Q: The target is 50S ribosomal protein L29 from an unclassified member of candidate division NC10, and the binder is a 119-residue nanobody.

The target sequence is: MAGIPGNPLGYARDIAEGNAPFTLLQLKMMTPEELKRVFANINIVLREVRTTAVVAHDIEGMRRRAHKLQRLNTALLLLGTHAKKLRIAL

The starting nanobody is: EVQLVESGGGVVQPGGSLRLSCAASGFTLSTVVNYWYRQAAGIERELIASINRDGRTGYVDSVKGRFTISRDNSENTMYLQMNSLRAEDTGLYYCAALVSSPDQFGFYWGQGTLVTVSS

Predicted complex (target, then binder):
């Protein structure tokens, strides 16, 4: 597909949706630069999710938003623990 | 465009061998981390092997010693050599890559190739 736009937040967005793996195995294979980048990008997506309005009475939308927040916060916890073990400042 | 295409799946007897291939286009395999996953019916996809930029490999315990991941950089192709196959190895096998460049950061999957181990 020629002319595909850049997707720098794609991984973090897929993590939020539950569509990409984010486990210790992935983290162990990342460079320090990739760890810092995924940390920054998860925080960007987390802010986006927190500030996105959910339509009144949309119970499904509220649940999807809550799941995205949970996945992103879980990812930040795992990332922080891994970076601390490696003495990498995020 | 980022694309991963698996091939080499088929039906084999227990104890048999298969070699899976994953041809990549739109990025260079040696610049990113590459993976093989598998998915049995009714189960989530599981990581089984990985290969780093510098060629270092990782395996889950259930395949260690039986499966070997490798990469041919001149062909931009990754392989999974599967030996001593068991019935529990049956499933759909996916290659995947975490593509990381200044304007791309994403996890990409192939469409999968079916491996059936049955007598």
């Amino acid at each position: 597909m020629a002319g595909i736009p850049g997707n720098p937040l794609g991984y973090a967005r897929d993590i939020a949706e539950g569509n990409a793996p984010f486990t210790l195995l992935q983290l162990k294979m990342m460079t320090p630069e990739e760890l810092k980048r995924v940390f920054a990008n998860i925080n960007i997506v987390l802010r986006e999710v927190r500030t996105t309005a959910v339509v009144a009475h949309d119970i499904e939308g509220m649940r999807r938003r809550a799941h995205k927040l949970q996945r992103l916060n879980t990812a930040l916890l795992l990332l922080g623990t891994h970076a601390k073990k490696l003495r990498i400042a995020l | 465009e980022v694309q991963l295409v698996e091939s080499g799946g088929g039906v084999v007897q227990p104890g048999g061998s298969l070699r899976l291939s994953c041809a990549a286009s739109g990025f260079t395999l040696s610049t990113v981390v590459n993976y093989w996953y598998r998915q049995a019916a009714g189960i989530e996809r599981e990581l089984i092997a990985s290969i780093n930029r510098d060629g270092r490999t990782g395996y889950v315990d259930s395949v260690k010693g039986r499966f070997t991941i490798s990469r041919d950089n001149s062909e931009n192709t990754m392989y999974l050599q599967m030996n001593s196959l068991r019935a529990e190895d049956t499933g759909l096998y996916y290659c995947a890559a975490l593509v990381s460049s200044p304007d791309q950061f994403g996890f990409y999957w192939g469409q999968g190739t079916l491996v059936t181990v049955s007598s």

How does this design sit on the target?

A: Every structure and binding verdict here is computed from a modeled interface, not measured. Numbering runs sequentially along each chain and follows no antibody scheme.

The nanobody binds mainly through CDR3. Its Phe105 lies among target Pro8, Tyr11, Arg37 and Val38, with main-chain hydrogen bonds to Asn7 and Tyr11. Binder Leu98 and Phe107 also meet Tyr11, while Ser100 hydrogen-bonds to target Glu34 and Arg37. In CDR1, Val33 rests on target Met29, and framework Tyr37 and Trp109 lean against target Pro21.

Q: Is the target predicted to be bound less tightly after R53L?

A: Yes, far less tightly. Arg53 in CDR2 only grazes target Met29 and Glu34, yet with leucine there is no reliable bound arrangement. A positive charge near acidic Glu34 may matter more than the light contact suggests.

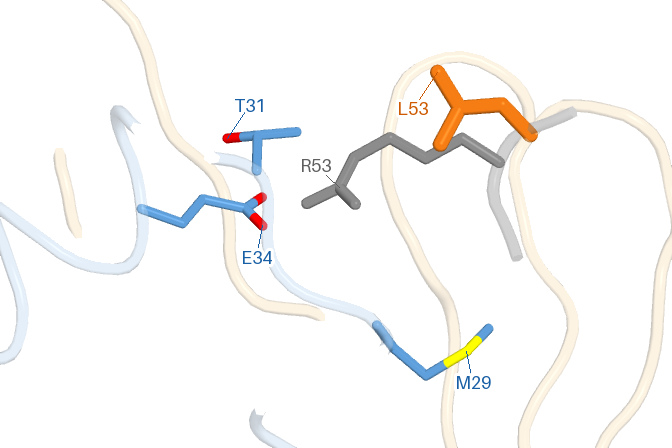
R53L beside target Met29, Thr31 and Glu34, with the old side chain gray, the new one orange and target residues blue. Only one of the repeated predictions is pictured each time, with dashes for its possible hydrogen bonds; the text counts only contacts that most of the models share.

Q: Is the F105Y variant expected to be a poorer binder than the starting design?

A: Yes, a much poorer one, and the nanobody can no longer be placed with confidence. Tyrosine adds just a hydroxyl to this CDR3 ring, but the space among target Pro8, Tyr11, Arg37 and Val38 probably has little tolerance for extra length or polarity.

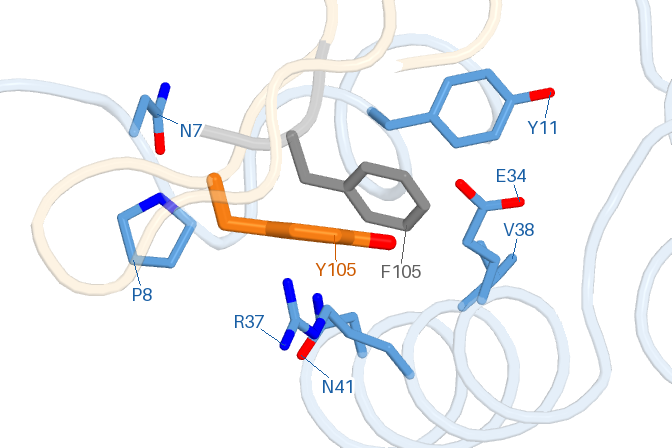
F105Y with target residues including Pro8, Tyr11, Arg37 and Val38.

Q: Do the predictions class V33P as affinity-enhancing, affinity-reducing or neutral?

A: Strongly affinity-enhancing, and this variant becomes the current lead. Proline rests on target Met29 as valine does, and nearby binder Tyr35 now reaches that methionine too. Since proline restricts the backbone, it may hold CDR1 in a shape that fits around Met29.

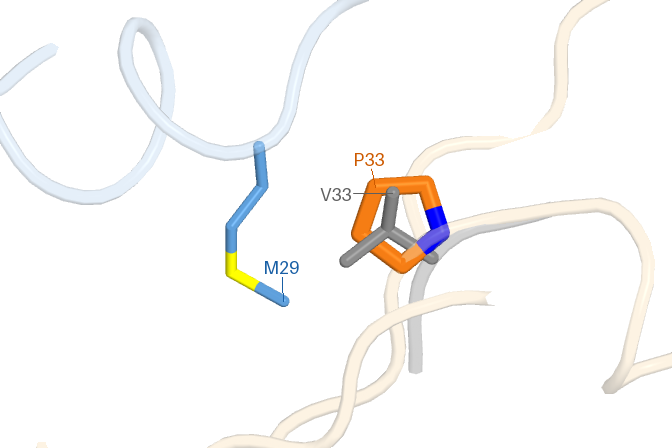
V33P next to target Met29.

Q: With Pro33 carried forward, is the modeled binding less tight after S101T?

A: No, about equally tight, so the lead keeps serine. This CDR3 position hydrogen-bonds to target Arg37 through its backbone with either side chain, which may be why the added methyl matters little. Elsewhere, binder Gln104 trades its bond to Arg37 for contact with target Asn7, and binder Trp109 loses its bond to target Asn19.

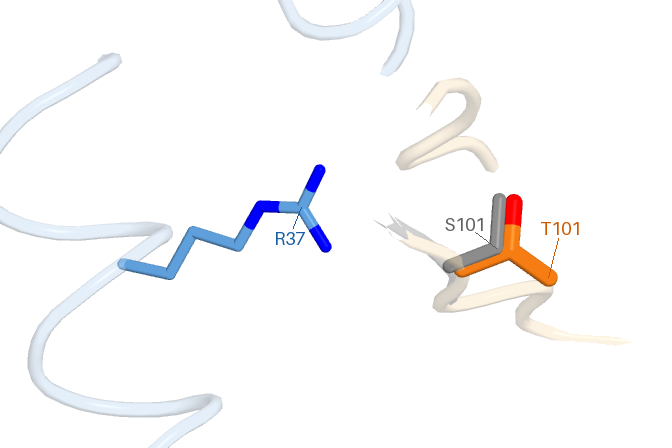
S101T next to target Arg37.

Q: Is F107Y a poorer predicted binder than the current lead?

A: Yes, a poorer binder. Phe107 in CDR3 lies against target Tyr11, Ala20, Pro21 and Gln26. Tyrosine adds a hydrogen bond to Gln26 but gives up Ala20. Binder Tyr35 also leaves target Leu25, and Gln104 and Trp109 lose their bonds to the target. Accommodating the hydroxyl seems to cost more than its bond returns.

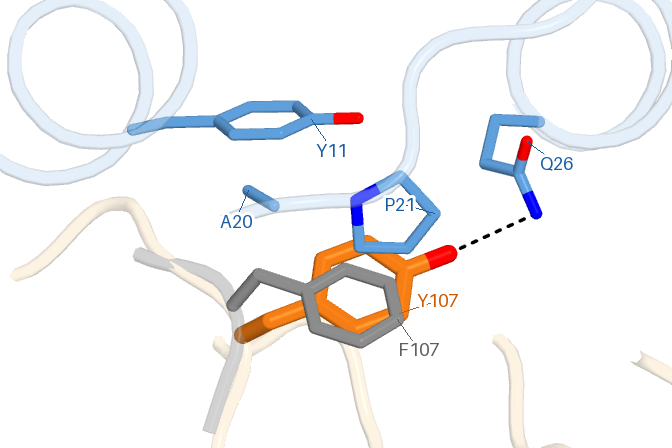
F107Y among target Tyr11, Ala20, Pro21 and Gln26.

Q: Is P102A computed to enhance affinity, reduce it or leave it alone?

A: It comes out roughly neutral and is not kept. The backbone of Pro102 in CDR3 bonds to target Arg37, which alanine only brushes. Binder Asp103 gains contact with target Gln26's distant neighbor in the chain, Gly6, while binder Trp109 loses its bond to target Asn19. These small shifts may offset each other.

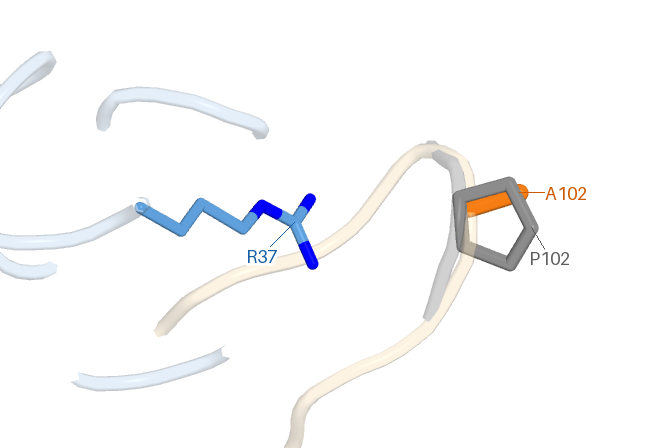
P102A beside target Arg37.

Q: Should we expect the target to be held less tightly after S100E?

A: Yes, far less tightly, with no dependable complex predicted. Ser100 in CDR3 sits against target Glu34 and hydrogen-bonds to Arg37. Glutamate could in principle pair with that arginine, but it likely crowds the site and repels Glu34.

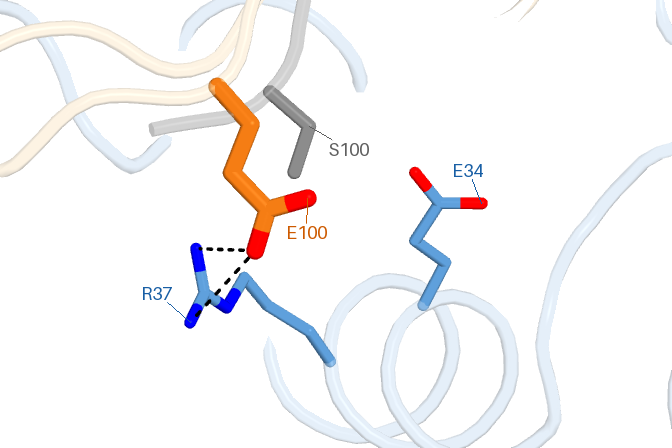
S100E with target Glu34 and Arg37.

Q: Does N34M model as a poorer binder than the current lead?

A: No, as a better one, and it takes over as the current lead. Neither asparagine nor methionine at this CDR1 position keeps a lasting contact with the target, so contacts do not explain the gain. Methionine might support the loop from within the nanobody.

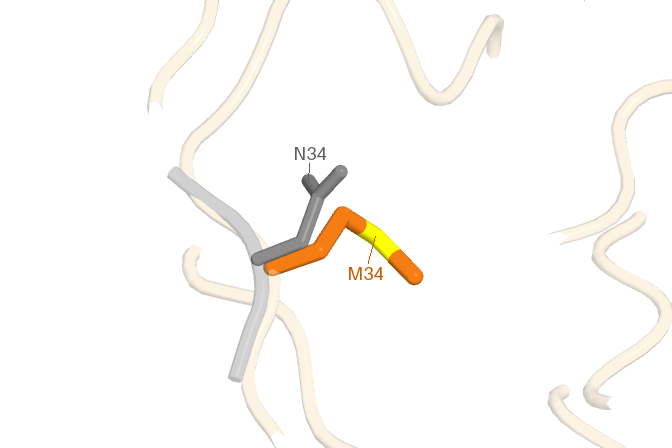
N34M, with no target residue near enough to draw.

Q: On top of V33P+N34M, how is the predicted effect of S50L on affinity classed?

A: Affinity-reducing. Ser50 in CDR2 touches target Met29, and leucine keeps that contact while also reaching Leu25. The added hydrophobic contact does not account for a decline, though a bulky residue may fit awkwardly among the binder side chains around Met29.

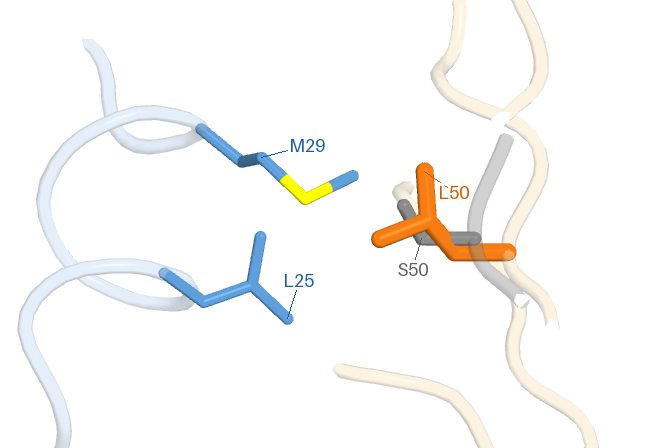
S50L with target Leu25 and Met29.

Q: Does N52V loosen the predicted hold on the target?

A: Yes, greatly. Asparagine and valine at this CDR2 position both lie against target Met29, so the contacts offer no explanation. Perhaps the loop needs a polar side chain here, or is strained by one that branches close to the backbone.

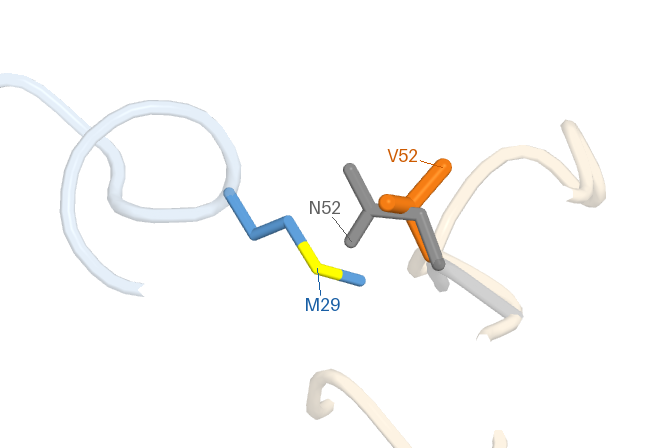
N52V beside target Met29.

Q: Is Y35N expected to bind more poorly than the current lead?

A: Yes, more poorly. The ring of Tyr35 in CDR1 covers target Leu25 and Met29, whereas the shorter asparagine only skims Gln26 and Met29. Binder Ser50 and Asn52 lose Met29 as well, and Ser100 loses its bond to target Glu34. The ring appears to hold this patch together.

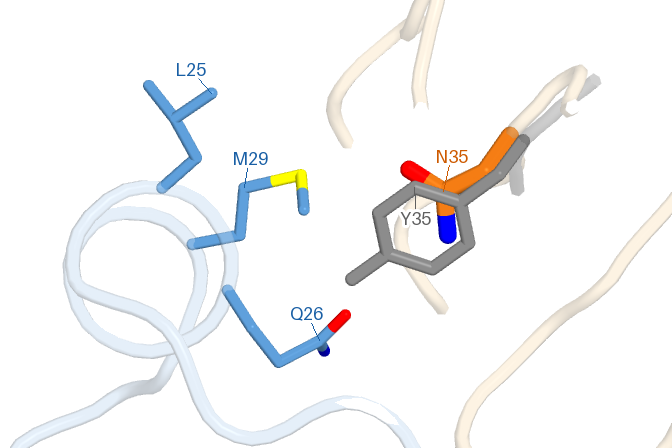
Y35N with target Leu25, Gln26 and Met29.

Q: Is F105H enhancing, reducing or neutral for computed affinity?

A: Sharply reducing. Phenylalanine nestles against target Pro8, Tyr11, Glu34, Arg37 and Val38, with its backbone bonded to Asn7, Gly10 and Tyr11. Histidine yields no trustworthy placement, suggesting that a smaller, more polar ring cannot anchor CDR3 here.

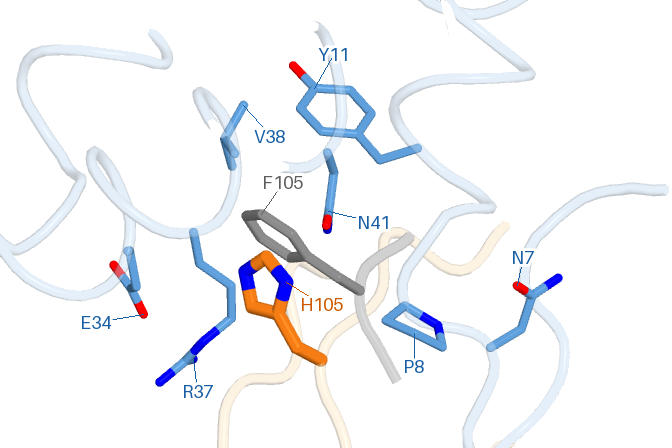
F105H amid target residues including Asn7, Pro8, Tyr11, Arg37 and Val38.

Q: Will the modeled target be bound less tightly after F105W?

A: Yes, much less tightly. Tryptophan still meets target Pro8, Glu34, Arg37 and Val38, but loses Tyr11 and the main-chain bonds. The nanobody shifts, bringing framework Glu44 and Leu47 onto target Gly18 and Gln26, while binder Tyr35 leaves Met29 and Leu98 leaves Tyr11. Together with the tyrosine and histidine results, this points to a site closely matched to phenylalanine.

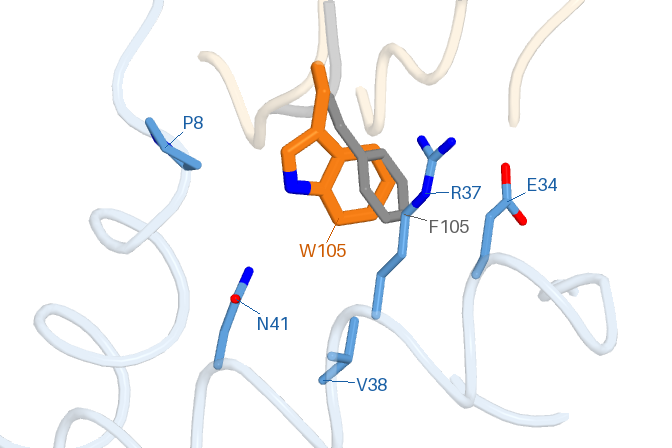
F105W, with the old binder laid onto the new pose, near target Pro8, Glu34, Arg37, Val38 and Asn41.

Q: Is the L98F variant predicted to be a poorer binder than the current lead?

A: Yes, poorer. Leu98 in CDR3 contacts target Tyr11 and Met30, and phenylalanine extends that to Glu34. However, binder Asp103 and Phe105 lose their backbone bonds to target Asn7, and Gln104 loses its bond to Arg37. The larger ring may push the loop out of position.

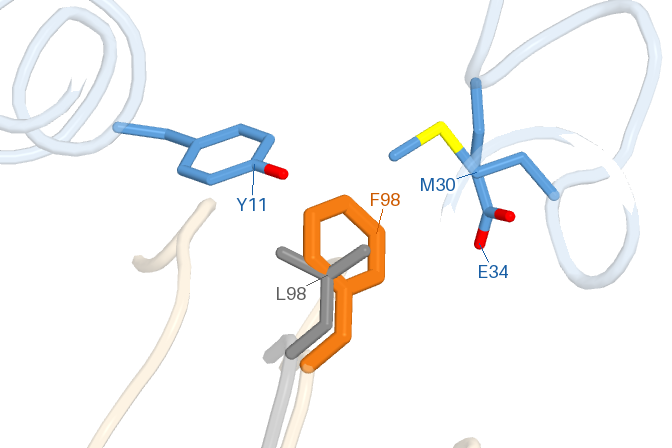
L98F with target Tyr11, Met30 and Glu34.

Q: Which way does Y108I move the predicted affinity, if at all?

A: Steeply down. Tyr108 in CDR3 is only in glancing contact with target Asn7, as isoleucine is with Gly3. Yet binder Ser100, Gln104 and Phe105 lose hydrogen bonds to target Glu34, Arg37 and Gly10, respectively. The tyrosine probably contributes by bracing the loop.

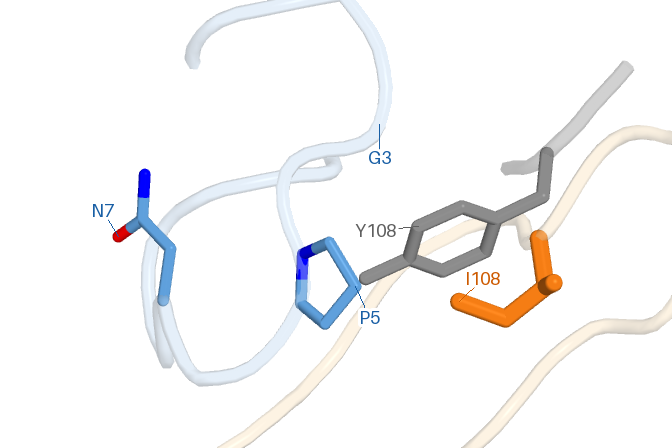
Y108I near target Gly3, Pro5 and Asn7.

Q: Is looser binding expected after N52R?

A: No, it stays about the same, and the lead keeps asparagine. Arginine lies against target Met29 just as asparagine does. Since this long polar residue is tolerated where valine is not, polarity or shape seems to count for more than size.

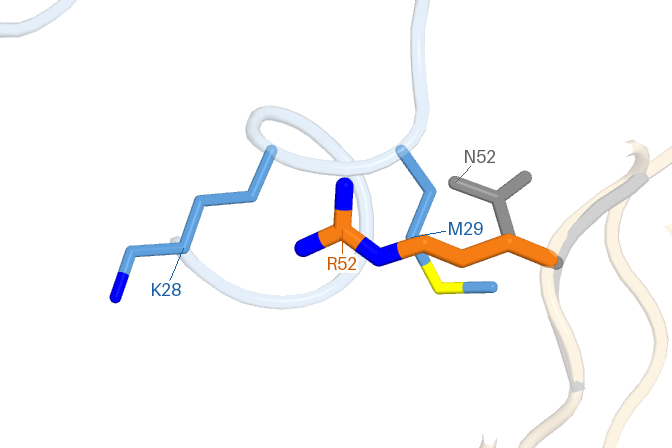
N52R with target Lys28 and Met29.

Q: And is N52Y a poorer modeled binder than the current lead?

A: Yes, far poorer. Tyrosine keeps target Met29 and adds Leu25, but binder Ser50 loses Met29 and Phe105 loses its backbone bond to target Gly10. Position 52 appears to suit polar, nonaromatic side chains better than a rigid ring or a branched hydrophobe.

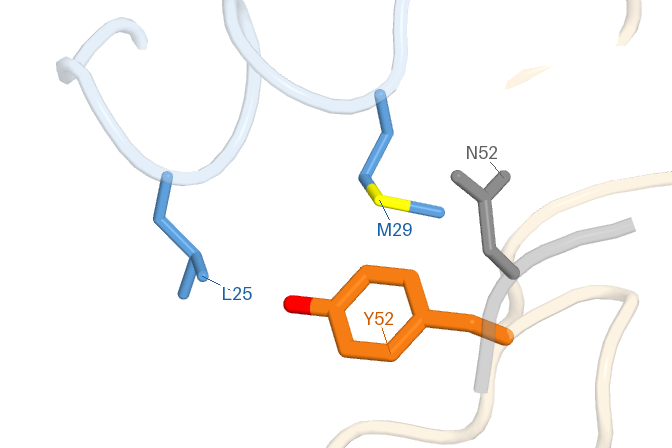
N52Y with target Leu25 and Met29.

Q: How do the predictions classify Q104W?

A: Affinity-reducing. Tryptophan preserves this CDR3 position's backbone bond to target Arg37 and adds contact with Gly6 and Asn7. Next door, though, binder Phe105 loses its contact with target Pro8 and its bond to Gly10. Disturbing that anchor plausibly outweighs the added surface.

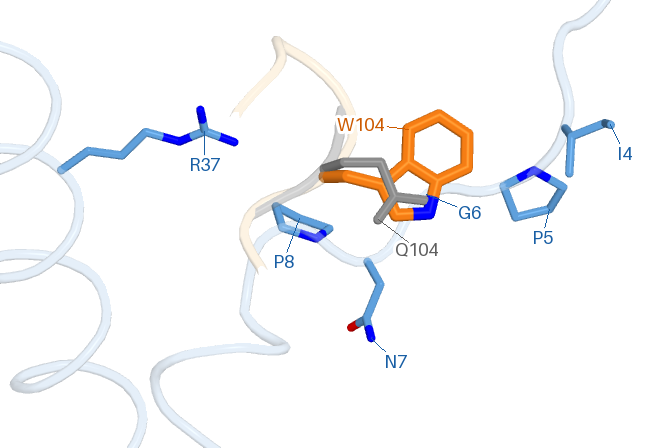
Q104W near target residues including Gly6, Asn7, Pro8 and Arg37.

Q: Is the target predicted to be bound less tightly after G106V?

A: No, more tightly, making this variant the current lead. Gly106 in CDR3 hardly reaches target Tyr11, whereas valine settles against Asn7. It supplies a small nonpolar surface and may also stiffen the backbone between binder Phe105 and Phe107.

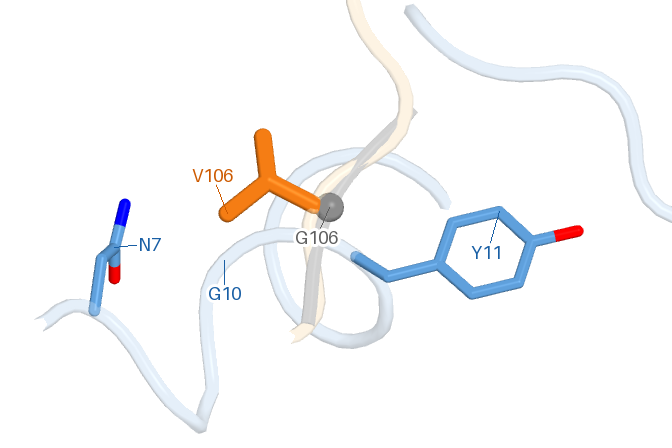
G106V with target Asn7, Gly10 and Tyr11.

Q: Which design ranks highest overall?

A: V33P+N34M+G106V, which is predicted to bind far better than the start and has a confidently modeled interface.

Its sequence is: EVQLVESGGGVVQPGGSLRLSCAASGFTLSTVPMYWYRQAAGIERELIASINRDGRTGYVDSVKGRFTISRDNSENTMYLQMNSLRAEDTGLYYCAALVSSPDQFVFYWGQGTLVTVSS

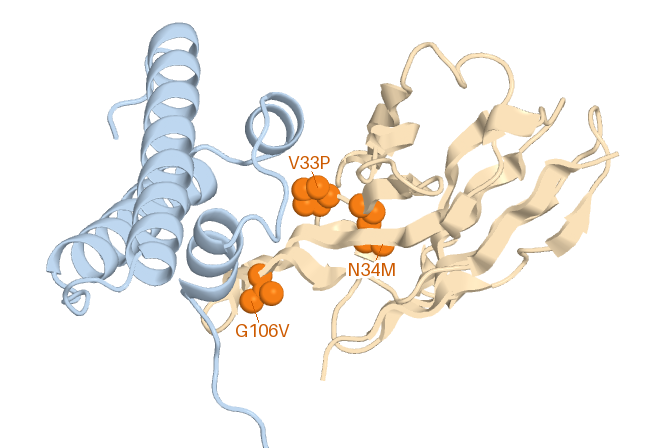
The whole final complex, with the target pale blue, the binder pale orange and the side chains of V33P+N34M+G106V as orange spheres.

Q: What does this target want from a binder?

A: The predictions favor a CDR3 anchored by phenylalanine at 105, its ring among target Pro8, Tyr11, Arg37 and Val38 and its backbone bonded to Asn7, Gly10 and Tyr11. Nonpolar Leu98 and Phe107 complete the cover over target Tyr11. Near target Glu34, they favor a small hydrogen-bonding serine at binder position 100 and arginine at 53, which forms a salt bridge with Glu34 in the final design.

Around target Met29, the preferred binder residues are proline at 33, tyrosine at 35, a small serine at 50 and a polar, nonaromatic side chain at 52. Binder Met34, Val106 and Tyr108 are favored too, possibly because they support loop shape. Positions 101 and 102, which bond through the backbone, tolerate the modest mutations tried.

The predictions argue against replacing Phe105, putting an acid beside target Glu34, or adding a hydroxyl to Phe107. They also disfavor extra hydrophobic bulk at binder positions 50, 52, 98 and 104, where new contacts come with weaker predicted binding, often alongside lost backbone hydrogen bonds between CDR3 and the target.